# Mutating a nanobody against a clostridial phosphopantetheinyl transferase

The target is phosphopantetheinyl transferase from Clostridium: MVKKIGNFNFIYVKDFYEISSIKIFHKLIKKENVIIIINSNETKNKFPIYKYLTYDETKKSKKYIRKEDRYNFHISHSIVNFLFMQWIGCEVEELPLKKGIFFKPYIDNDYQYKYNITHSKHCIAIIFSNLEVGIDVEYINRDIEHEVIIKGCFHKKEKERQLLNKIEFYRTWVAKEAYIKSIGKGLYKAIDTIYVEKELENYIQMYDEEEKVRQCVYIFEPFKNYIGGICINE

The starting nanobody, numbered sequentially along its chain: EVQLVESGGGLVQPGGSLTLSCAASGSIISIFLMAWYRQAPGKKRELVAGINDEGDTLYMDSVKGRFTISRDNAKNSVYLQMNSLRAEDTAVYYCAARGGEFYNLHYWGQGTLVTVSS

Co-folded model of the target and the binder:
Amino acid sequence: MVKKIGNFNFIYVKDFYEISSIKIFHKLIKKENVIIIINSNETKNKFPIYKYLTYDETKKSKKYIRKEDRYNFHISHSIVNFLFMQWIGCEVEELPLKKGIFFKPYIDNDYQYKYNITHSKHCIAIIFSNLEVGIDVEYINRDIEHEVIIKGCFHKKEKERQLLNKIEFYRTWVAKEAYIKSIGKGLYKAIDTIYVEKELENYIQMYDEEEKVRQCVYIFEPFKNYIGGICINE
Amino acid sequence: EVQLVESGGGLVQPGGSLTLSCAASGSIISIFLMAWYRQAPGKKRELVAGINDEGDTLYMDSVKGRFTISRDNAKNSVYLQMNSLRAEDTAVYYCAARGGEFYNLHYWGQGTLVTVSS
Repeated sequence: MVKKIGNFNFIYVKDFYEISSIKIFHKLIKKENVIIIINSNETKNKFPIYKYLTYDETKKSKKYIRKEDRYNFHISHSIVNFLFMQWIGCEVEELPLKKGIFFKPYIDNDYQYKYNITHSKHCIAIIFSNLEVGIDVEYINRDIEHEVIIKGCFHKKEKERQLLNKIEFYRTWVAKEAYIKSIGKGLYKAIDTIYVEKELENYIQMYDEEEKVRQCVYIFEPFKNYIGGICINE
Repeated sequence: EVQLVESGGGLVQPGGSLTLSCAASGSIISIFLMAWYRQAPGKKRELVAGINDEGDTLYMDSVKGRFTISRDNAKNSVYLQMNSLRAEDTAVYYCAARGGEFYNLHYWGQGTLVTVSS
């Protein structure tokens, strides 16, 4: 099923056949963004486990303690690798899989396509774009001690506001994570250097004190009980 | 939930060496990155060195060849060996970690002072 909102094309996928049949994917990425959304709870035995993973990725997957995380890794990386194998015309071990300065993975390609992967519990999301991108999804855990996290990790301006409820916390969290991923600094970017300036219906405007930049993150609901964020770094 | 405890700071002469240690305790299910930051008086906090769960290391240019970061995954501990210390290395050094079961939470230690002075 395809759902279009602005220049975001959300594609909900249930099995690998749906990925292998998206042959005109190039046309969508050139001017728009493509987001593949998967409920991994509904994909049992419908995706290859190792066929489209490199040796290094297979080795990394075995380091995941939780089966759920390992399965999400297999599905998400297999989809990315398969699509680039088709676009480049190579075998999986020939993929030019590289890391940026801060170790954000990318695949070197003549189309200049960028991608980013996220998963939480049973939700997998993958974005493709011709621009630098970040995506984050989070399961809304009703038992989270979000106030402790805010006190420990958030910007002082966010600590000074009245306490966020759990939904507001998750919206802020995915916005920060999607932004951090979009700038390619990953886990080296301190979360307390970014704060929410304005919260609008479908996006959050943030200010990064370190980079001195304002950025908007699109907020969406991939599935019930999940919140997602997308940041396009133009 | 996760607590980071630094040790090993102190006063040292130029050209000397120190080893900083940081141990993570508490609910430590997954830590993907451990790093050292520093803040000198009147300056902004800056990344010094980091090491991820795959062993990839990153160093700021001014410490390359002098500082070495390492980690003990079994103990969730990170170490910073600082050699050939200079006056400009004087700062409060903070241990940081990113990780957690469901979220990439950011944890900071309290800091340990390193003073390089004759």

Every contact and binding effect here is judged from computed structures of the complex, not measured.

## CDR1, CDR2 and their neighbours

Problem: The first mutant has threonine in place of Ile28, a CDR1 residue with no consistent target contact. Is it predicted to bind worse than the starting nanobody?

Solution: No, better, and it becomes the incumbent, the design later mutants build on. Thr28 only grazes target Ile65, so the benefit may be indirect: CDR3 gains contacts with target Arg66, Asn72 and Phe73.

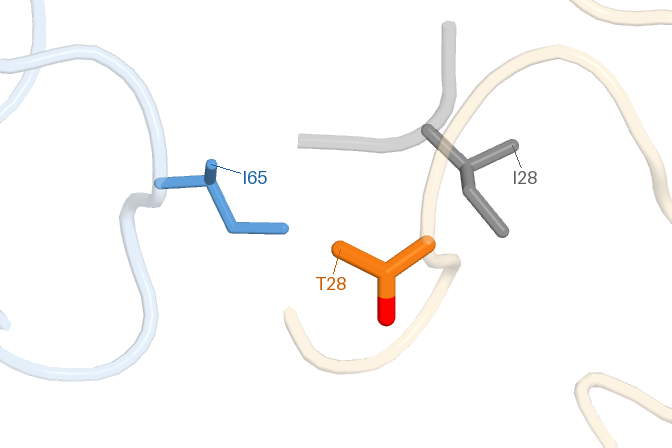
Threonine (orange) in place of Ile28 (gray), beside target Ile65 (blue). Throughout, dashed lines are the polar contacts of just the one model drawn; the text goes by what most predictions agree on, which may be fewer bonds.

Problem: Tyrosines go in place of Asp53 in CDR2, which salt-bridges target Lys60, and His106 in CDR3, which contacts target Trp173, Glu177, Leu187 and Ile191. True or false: this mutant is expected to outperform the incumbent.

Solution: False, it is expected to fall far short. Tyr106 keeps histidine's contacts, while Tyr53 trades the salt bridge for a hydrogen bond and packing. The lost charge is a plausible cause, though neither mutation is tested alone.

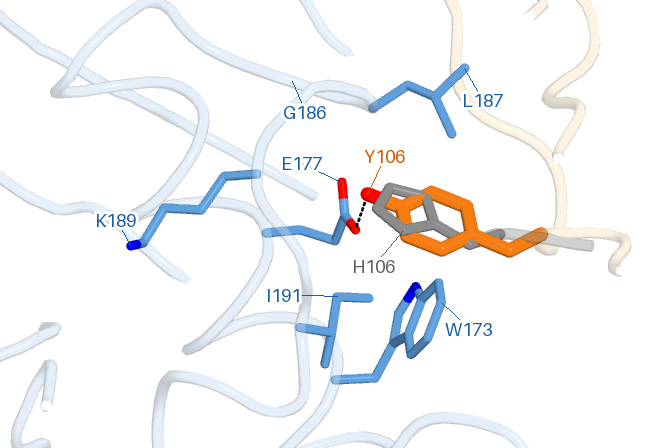
Tyrosine in place of His106, among target Trp173, Glu177, Leu187 and Ile191.

Problem: Asn52 in CDR2 rests against target Phe103. Does isoleucine in its place improve or worsen predicted binding?

Solution: It worsens it greatly. No reliable pose emerges, so contacts cannot explain why.

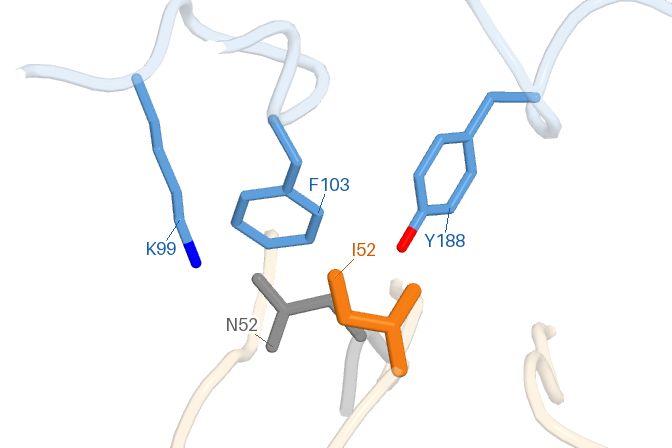
Isoleucine in place of Asn52, with target Lys99, Phe103 and Tyr188.

Problem: Leu58 in CDR2 lies against target Phe102, Phe103 and Tyr188, and Glu101 in CDR3 hydrogen-bonds to target His77. Which way does modelled binding move with phenylalanine in place of Leu58 and aspartate in place of Glu101?

Solution: It stays about flat, and the incumbent remains. Phe58 keeps both target phenylalanines but loses Tyr188, and the shorter Asp101 loses its hydrogen bond. New packing by binder Phe102 against target His77 and Ile117 may compensate.

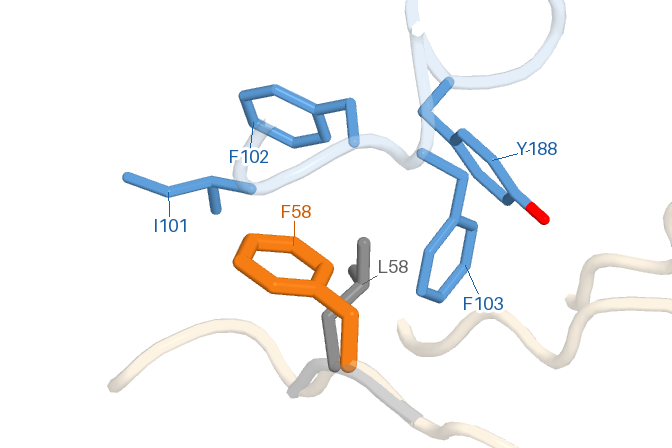
Phenylalanine in place of Leu58, near target Phe102, Phe103 and Tyr188.

Problem: Met34 in CDR1 just brushes target Leu187 and Tyr188. Does aspartate in its place make a weaker predicted binder?

Solution: Yes, weaker. Asp34 brushes only Tyr188, the pose shifts, and binder Asp53 loses its salt bridge to target Lys60. This position usually faces a nanobody's core, where a charge could unsettle the loop.

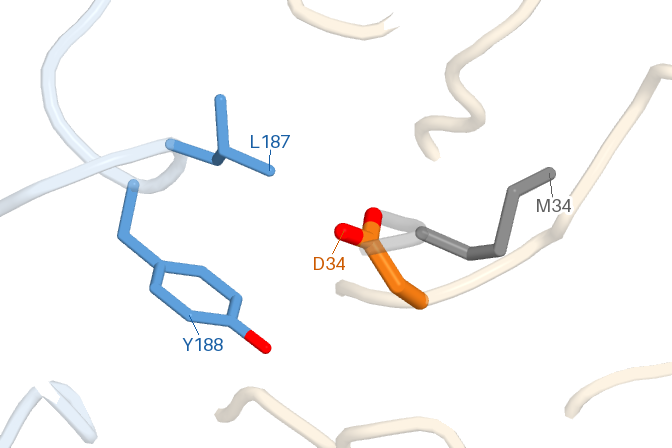
Aspartate in place of Met34, near target Leu187 and Tyr188.

## The middle of CDR3

Problem: Serine goes in place of Tyr103, which hydrogen-bonds to target Arg66 and Asp69, and glycine in place of Asn104, which hydrogen-bonds to target Thr118, Asp136, Glu138 and Trp173. Is this mutant expected to bind worse?

Solution: No, better, and both mutations are carried forward. Ser103 has no lasting contact, while Gly104 makes backbone hydrogen bonds to target Glu138 and Trp173. Smaller residues may help the loop settle, though their separate contributions are unknown.

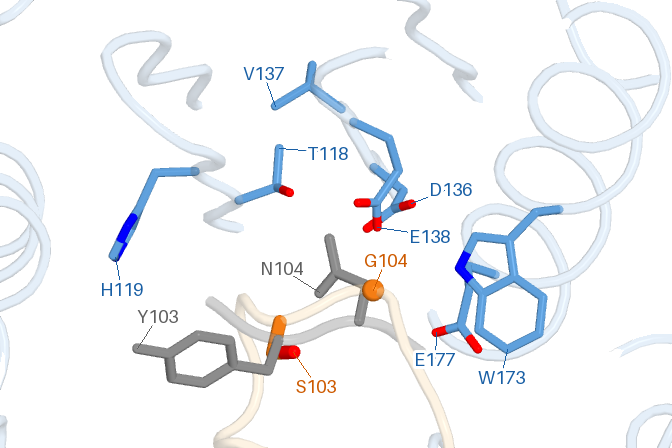
Serine and glycine in place of Tyr103 and Asn104, near target Asp136, Glu138 and Trp173.

## The surface facing target Tyr188

Problem: Ile51 in CDR2 makes a backbone hydrogen bond to target Tyr188. True or false: phenylalanine in its place is predicted to beat the incumbent.

Solution: False, it is predicted to do far worse. The hydrogen bond survives, but the pose shifts and CDR1 loses contacts with target Lys63, Tyr64 and Leu187. The larger ring may disturb the nanobody's own packing.

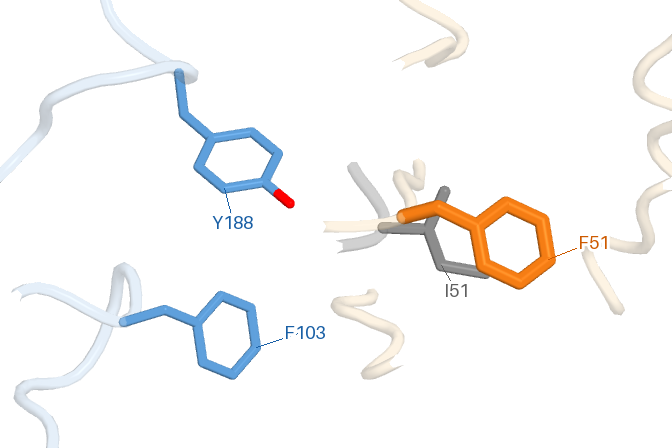
Phenylalanine in place of Ile51, near target Phe103 and Tyr188.

Problem: Ala35 in CDR1 nestles against target Leu187 and Tyr188, and Gly50 in CDR2 skims target Phe103 and Tyr188. Does asparagine in place of Ala35, with valine in place of Gly50, improve or worsen computed binding?

Solution: It worsens it sharply, leaving no dependable pose. Both mutations add bulk near target Tyr188, so crowding is a reasonable guess.

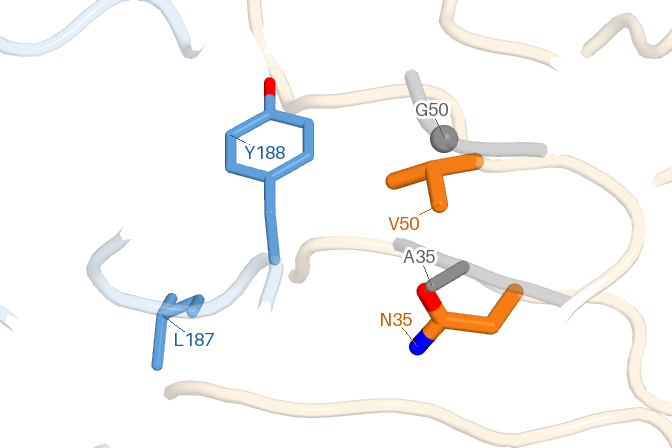
Asparagine and valine in place of Ala35 and Gly50, with target Leu187 and Tyr188.

Problem: Which way does predicted binding move with tryptophan in place of Ala35, that same neighbour of target Leu187 and Tyr188?

Solution: Steeply downward. Trp35 keeps only Leu187, and binder Tyr37 loses contacts along target Leu187 to Lys189. There appears to be room here for little more than a methyl group.

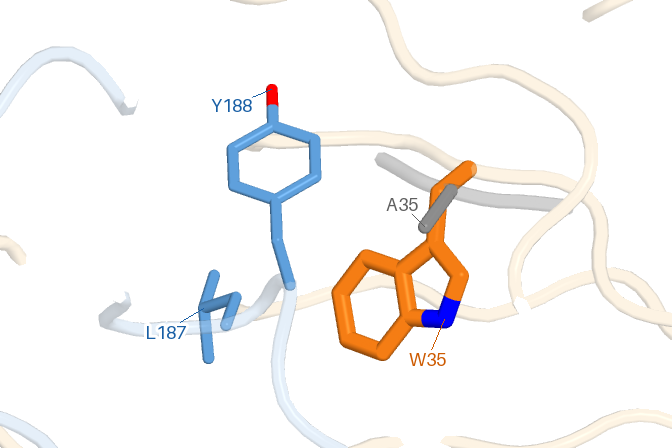
Tryptophan in place of Ala35, beside target Leu187 and Tyr188.

Problem: Does glutamine in place of Leu58, which touches target Phe102, Phe103 and Tyr188, weaken modelled binding?

Solution: Yes, greatly. Gln58 retains only Tyr188. Since phenylalanine was tolerated here in a double mutant, this aromatic patch probably prefers a hydrophobic partner to a polar amide.

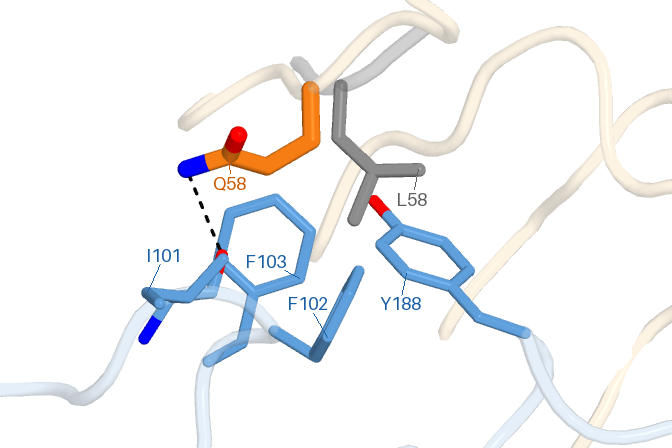
Glutamine in place of Leu58, near target Phe102, Phe103 and Tyr188.

## Where CDR1 and CDR3 meet the target

Problem: This mutant has glycine in place of binder Phe102, whose ring leans on target Tyr64 and His119 from CDR3. Is it predicted to bind worse?

Solution: No, better, and it becomes the incumbent. Gly102 only lightly touches target Asp69, His119 and Ser120. However, binder Ile29 now meets target Arg66, and binder Ser30 hydrogen-bonds to the target backbone at Lys63 and Ile65. Removing the ring seems to let CDR1 reseat.

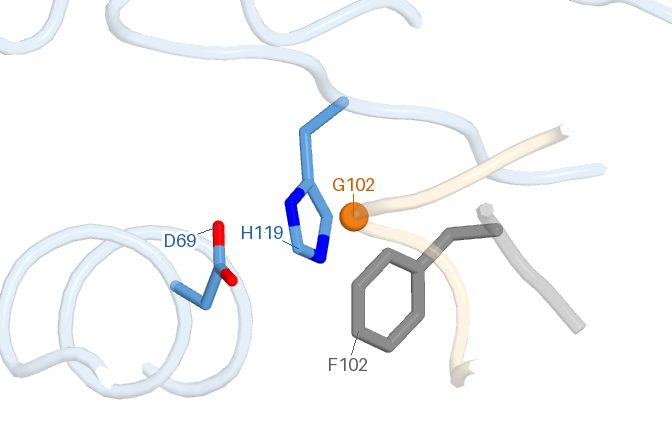
Glycine in place of binder Phe102, near target Asp69 and His119.

Problem: Leucines go in place of Ser30, which makes those two hydrogen bonds, and Ser103, which grazes target His119. True or false: this mutant is expected to outperform the incumbent.

Solution: False, it is expected to trail far behind. Leu103 reaches target Glu138, Ile144, Tyr170 and Trp173, but Leu30 merely rests on target Lys63. Losing the Ser30 hydroxyl may be costly, although bulk at 103 could also contribute.

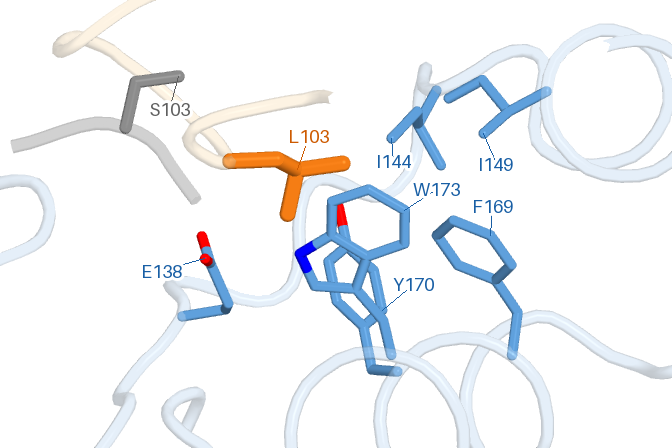
Leucine in place of Ser103, among target Glu138, Ile144, Tyr170 and Trp173.

Problem: In CDR1, leucine goes in place of Ile29, which touches target Arg66, and threonine in place of Ser30, which bonds to the target backbone. Does this improve or worsen predicted binding?

Solution: Neither; it looks neutral, and the incumbent stays. Leu29 still meets Arg66 and Thr30 keeps both hydrogen bonds, probably because each preserves the old side chain's chemistry.

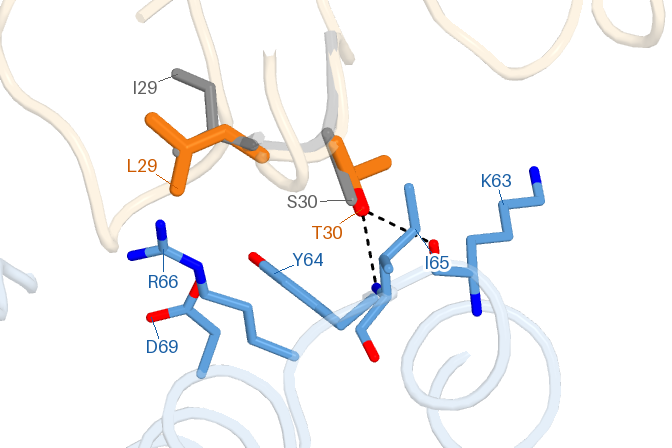
Leucine and threonine in place of Ile29 and Ser30, near target Lys63, Ile65 and Arg66.

Problem: In CDR3, Gly100 brushes target Tyr64, and Gly102 brushes target Asp69, His119 and Ser120. Where does computed binding go with asparagine in place of Gly100 and leucine in place of Gly102?

Solution: Far downward. Asn100 grazes target Lys60, Leu102 presses against target Tyr64, Asp69 and His119, and binder Ile29 and Ser30 lose their holds. As with phenylalanine, bulk at 102 may displace CDR1, though Asn100 could share the blame.

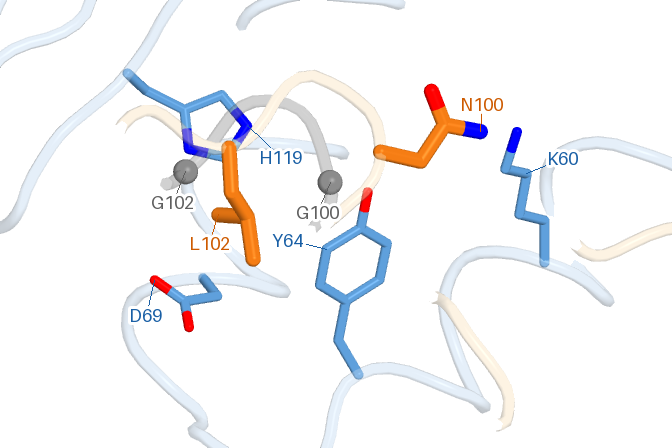
Asparagine and leucine in place of Gly100 and Gly102, near target Lys60, Tyr64, Asp69 and His119.

## Around target Leu187 and Tyr188

Problem: Phe32 in CDR1 sits against target Lys60, Lys63 and Tyr64, and Ala96 in CDR3 skims target Leu187. Does tyrosine in place of Phe32, with phenylalanine in place of Ala96, make a weaker predicted binder?

Solution: Yes, much weaker. Tyr32 leaves its old partners for Leu187, Phe96 still only skims that residue, and binder Met34 loses its backbone hydrogen bond to target Tyr188. Either enlargement could upset the fit.

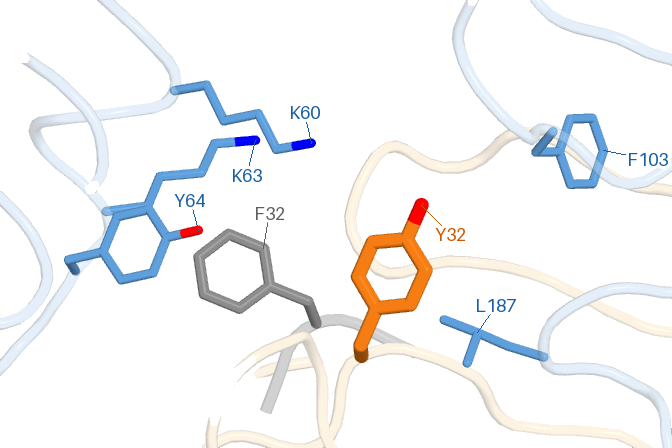
Tyrosine in place of Phe32, with target Lys60, Lys63, Tyr64 and Leu187.

Problem: This mutant has asparagine in place of Gly50, which lightly touches target Phe103 and Tyr188. Is it expected to bind worse?

Solution: Yes, far worse. Asn50 contacts and hydrogen-bonds to Tyr188, but binder Met34 and Ala35 lose their contacts with it. A side chain here probably takes space the tyrosine needs, consistent with the earlier valine mutant.

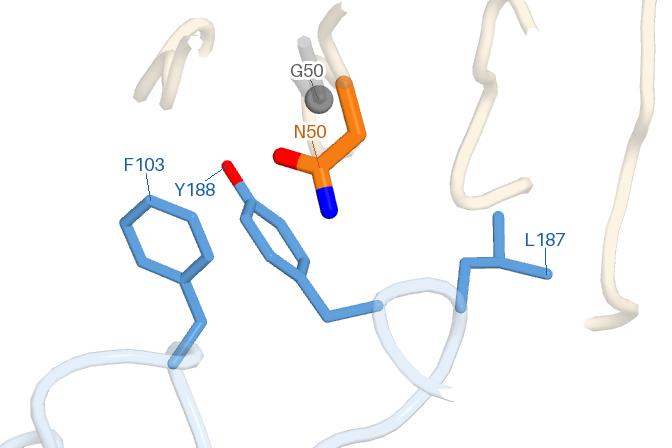
Asparagine in place of Gly50, near target Phe103, Leu187 and Tyr188.

## The whole interface

The best design has threonine in place of Ile28, serine in place of Tyr103, and glycines in place of Phe102 and Asn104. Its interface is confidently modelled, and it is predicted to bind far better than the start.

Its sequence is: EVQLVESGGGLVQPGGSLTLSCAASGSTISIFLMAWYRQAPGKKRELVAGINDEGDTLYMDSVKGRFTISRDNAKNSVYLQMNSLRAEDTAVYYCAARGGEGSGLHYWGQGTLVTVSS

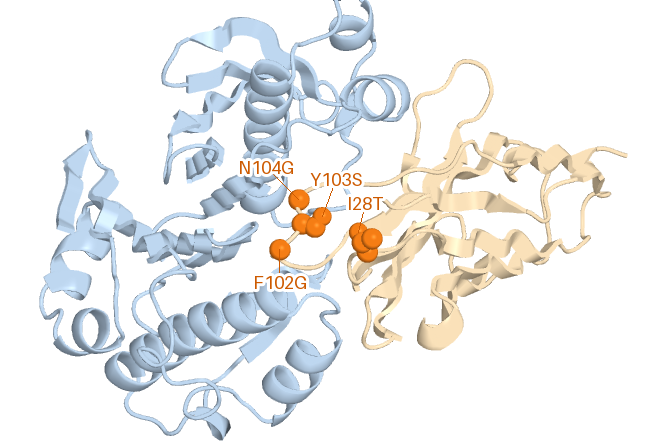
The final complex, with the target pale blue, the binder pale orange and side chains that differ from the start as orange spheres.

The predictions favor a close fit around target Leu187 and Tyr188, supplied by binder Leu33, Tyr37, Leu47 and the backbones of Met34 and Ile51. They favor keeping Ala35 and Gly50 small, Asn52 unchanged and position 58 hydrophobic. In CDR1 they favor threonine at 28, an aliphatic residue at 29, a small hydroxyl-bearing one at 30 and phenylalanine at 32.

Complementary charges surround this centre: binder Asp53, Glu54 and Asp56 pair with target lysines, and binder Arg98 with target Glu177. In CDR3, the predictions favor small residues at 102 to 104, with Leu105 and His106 against target Trp173. They disfavor a negative charge at 34, extra bulk at 35, 50 or 51, and larger side chains that gain a local contact at the expense of their neighbours'.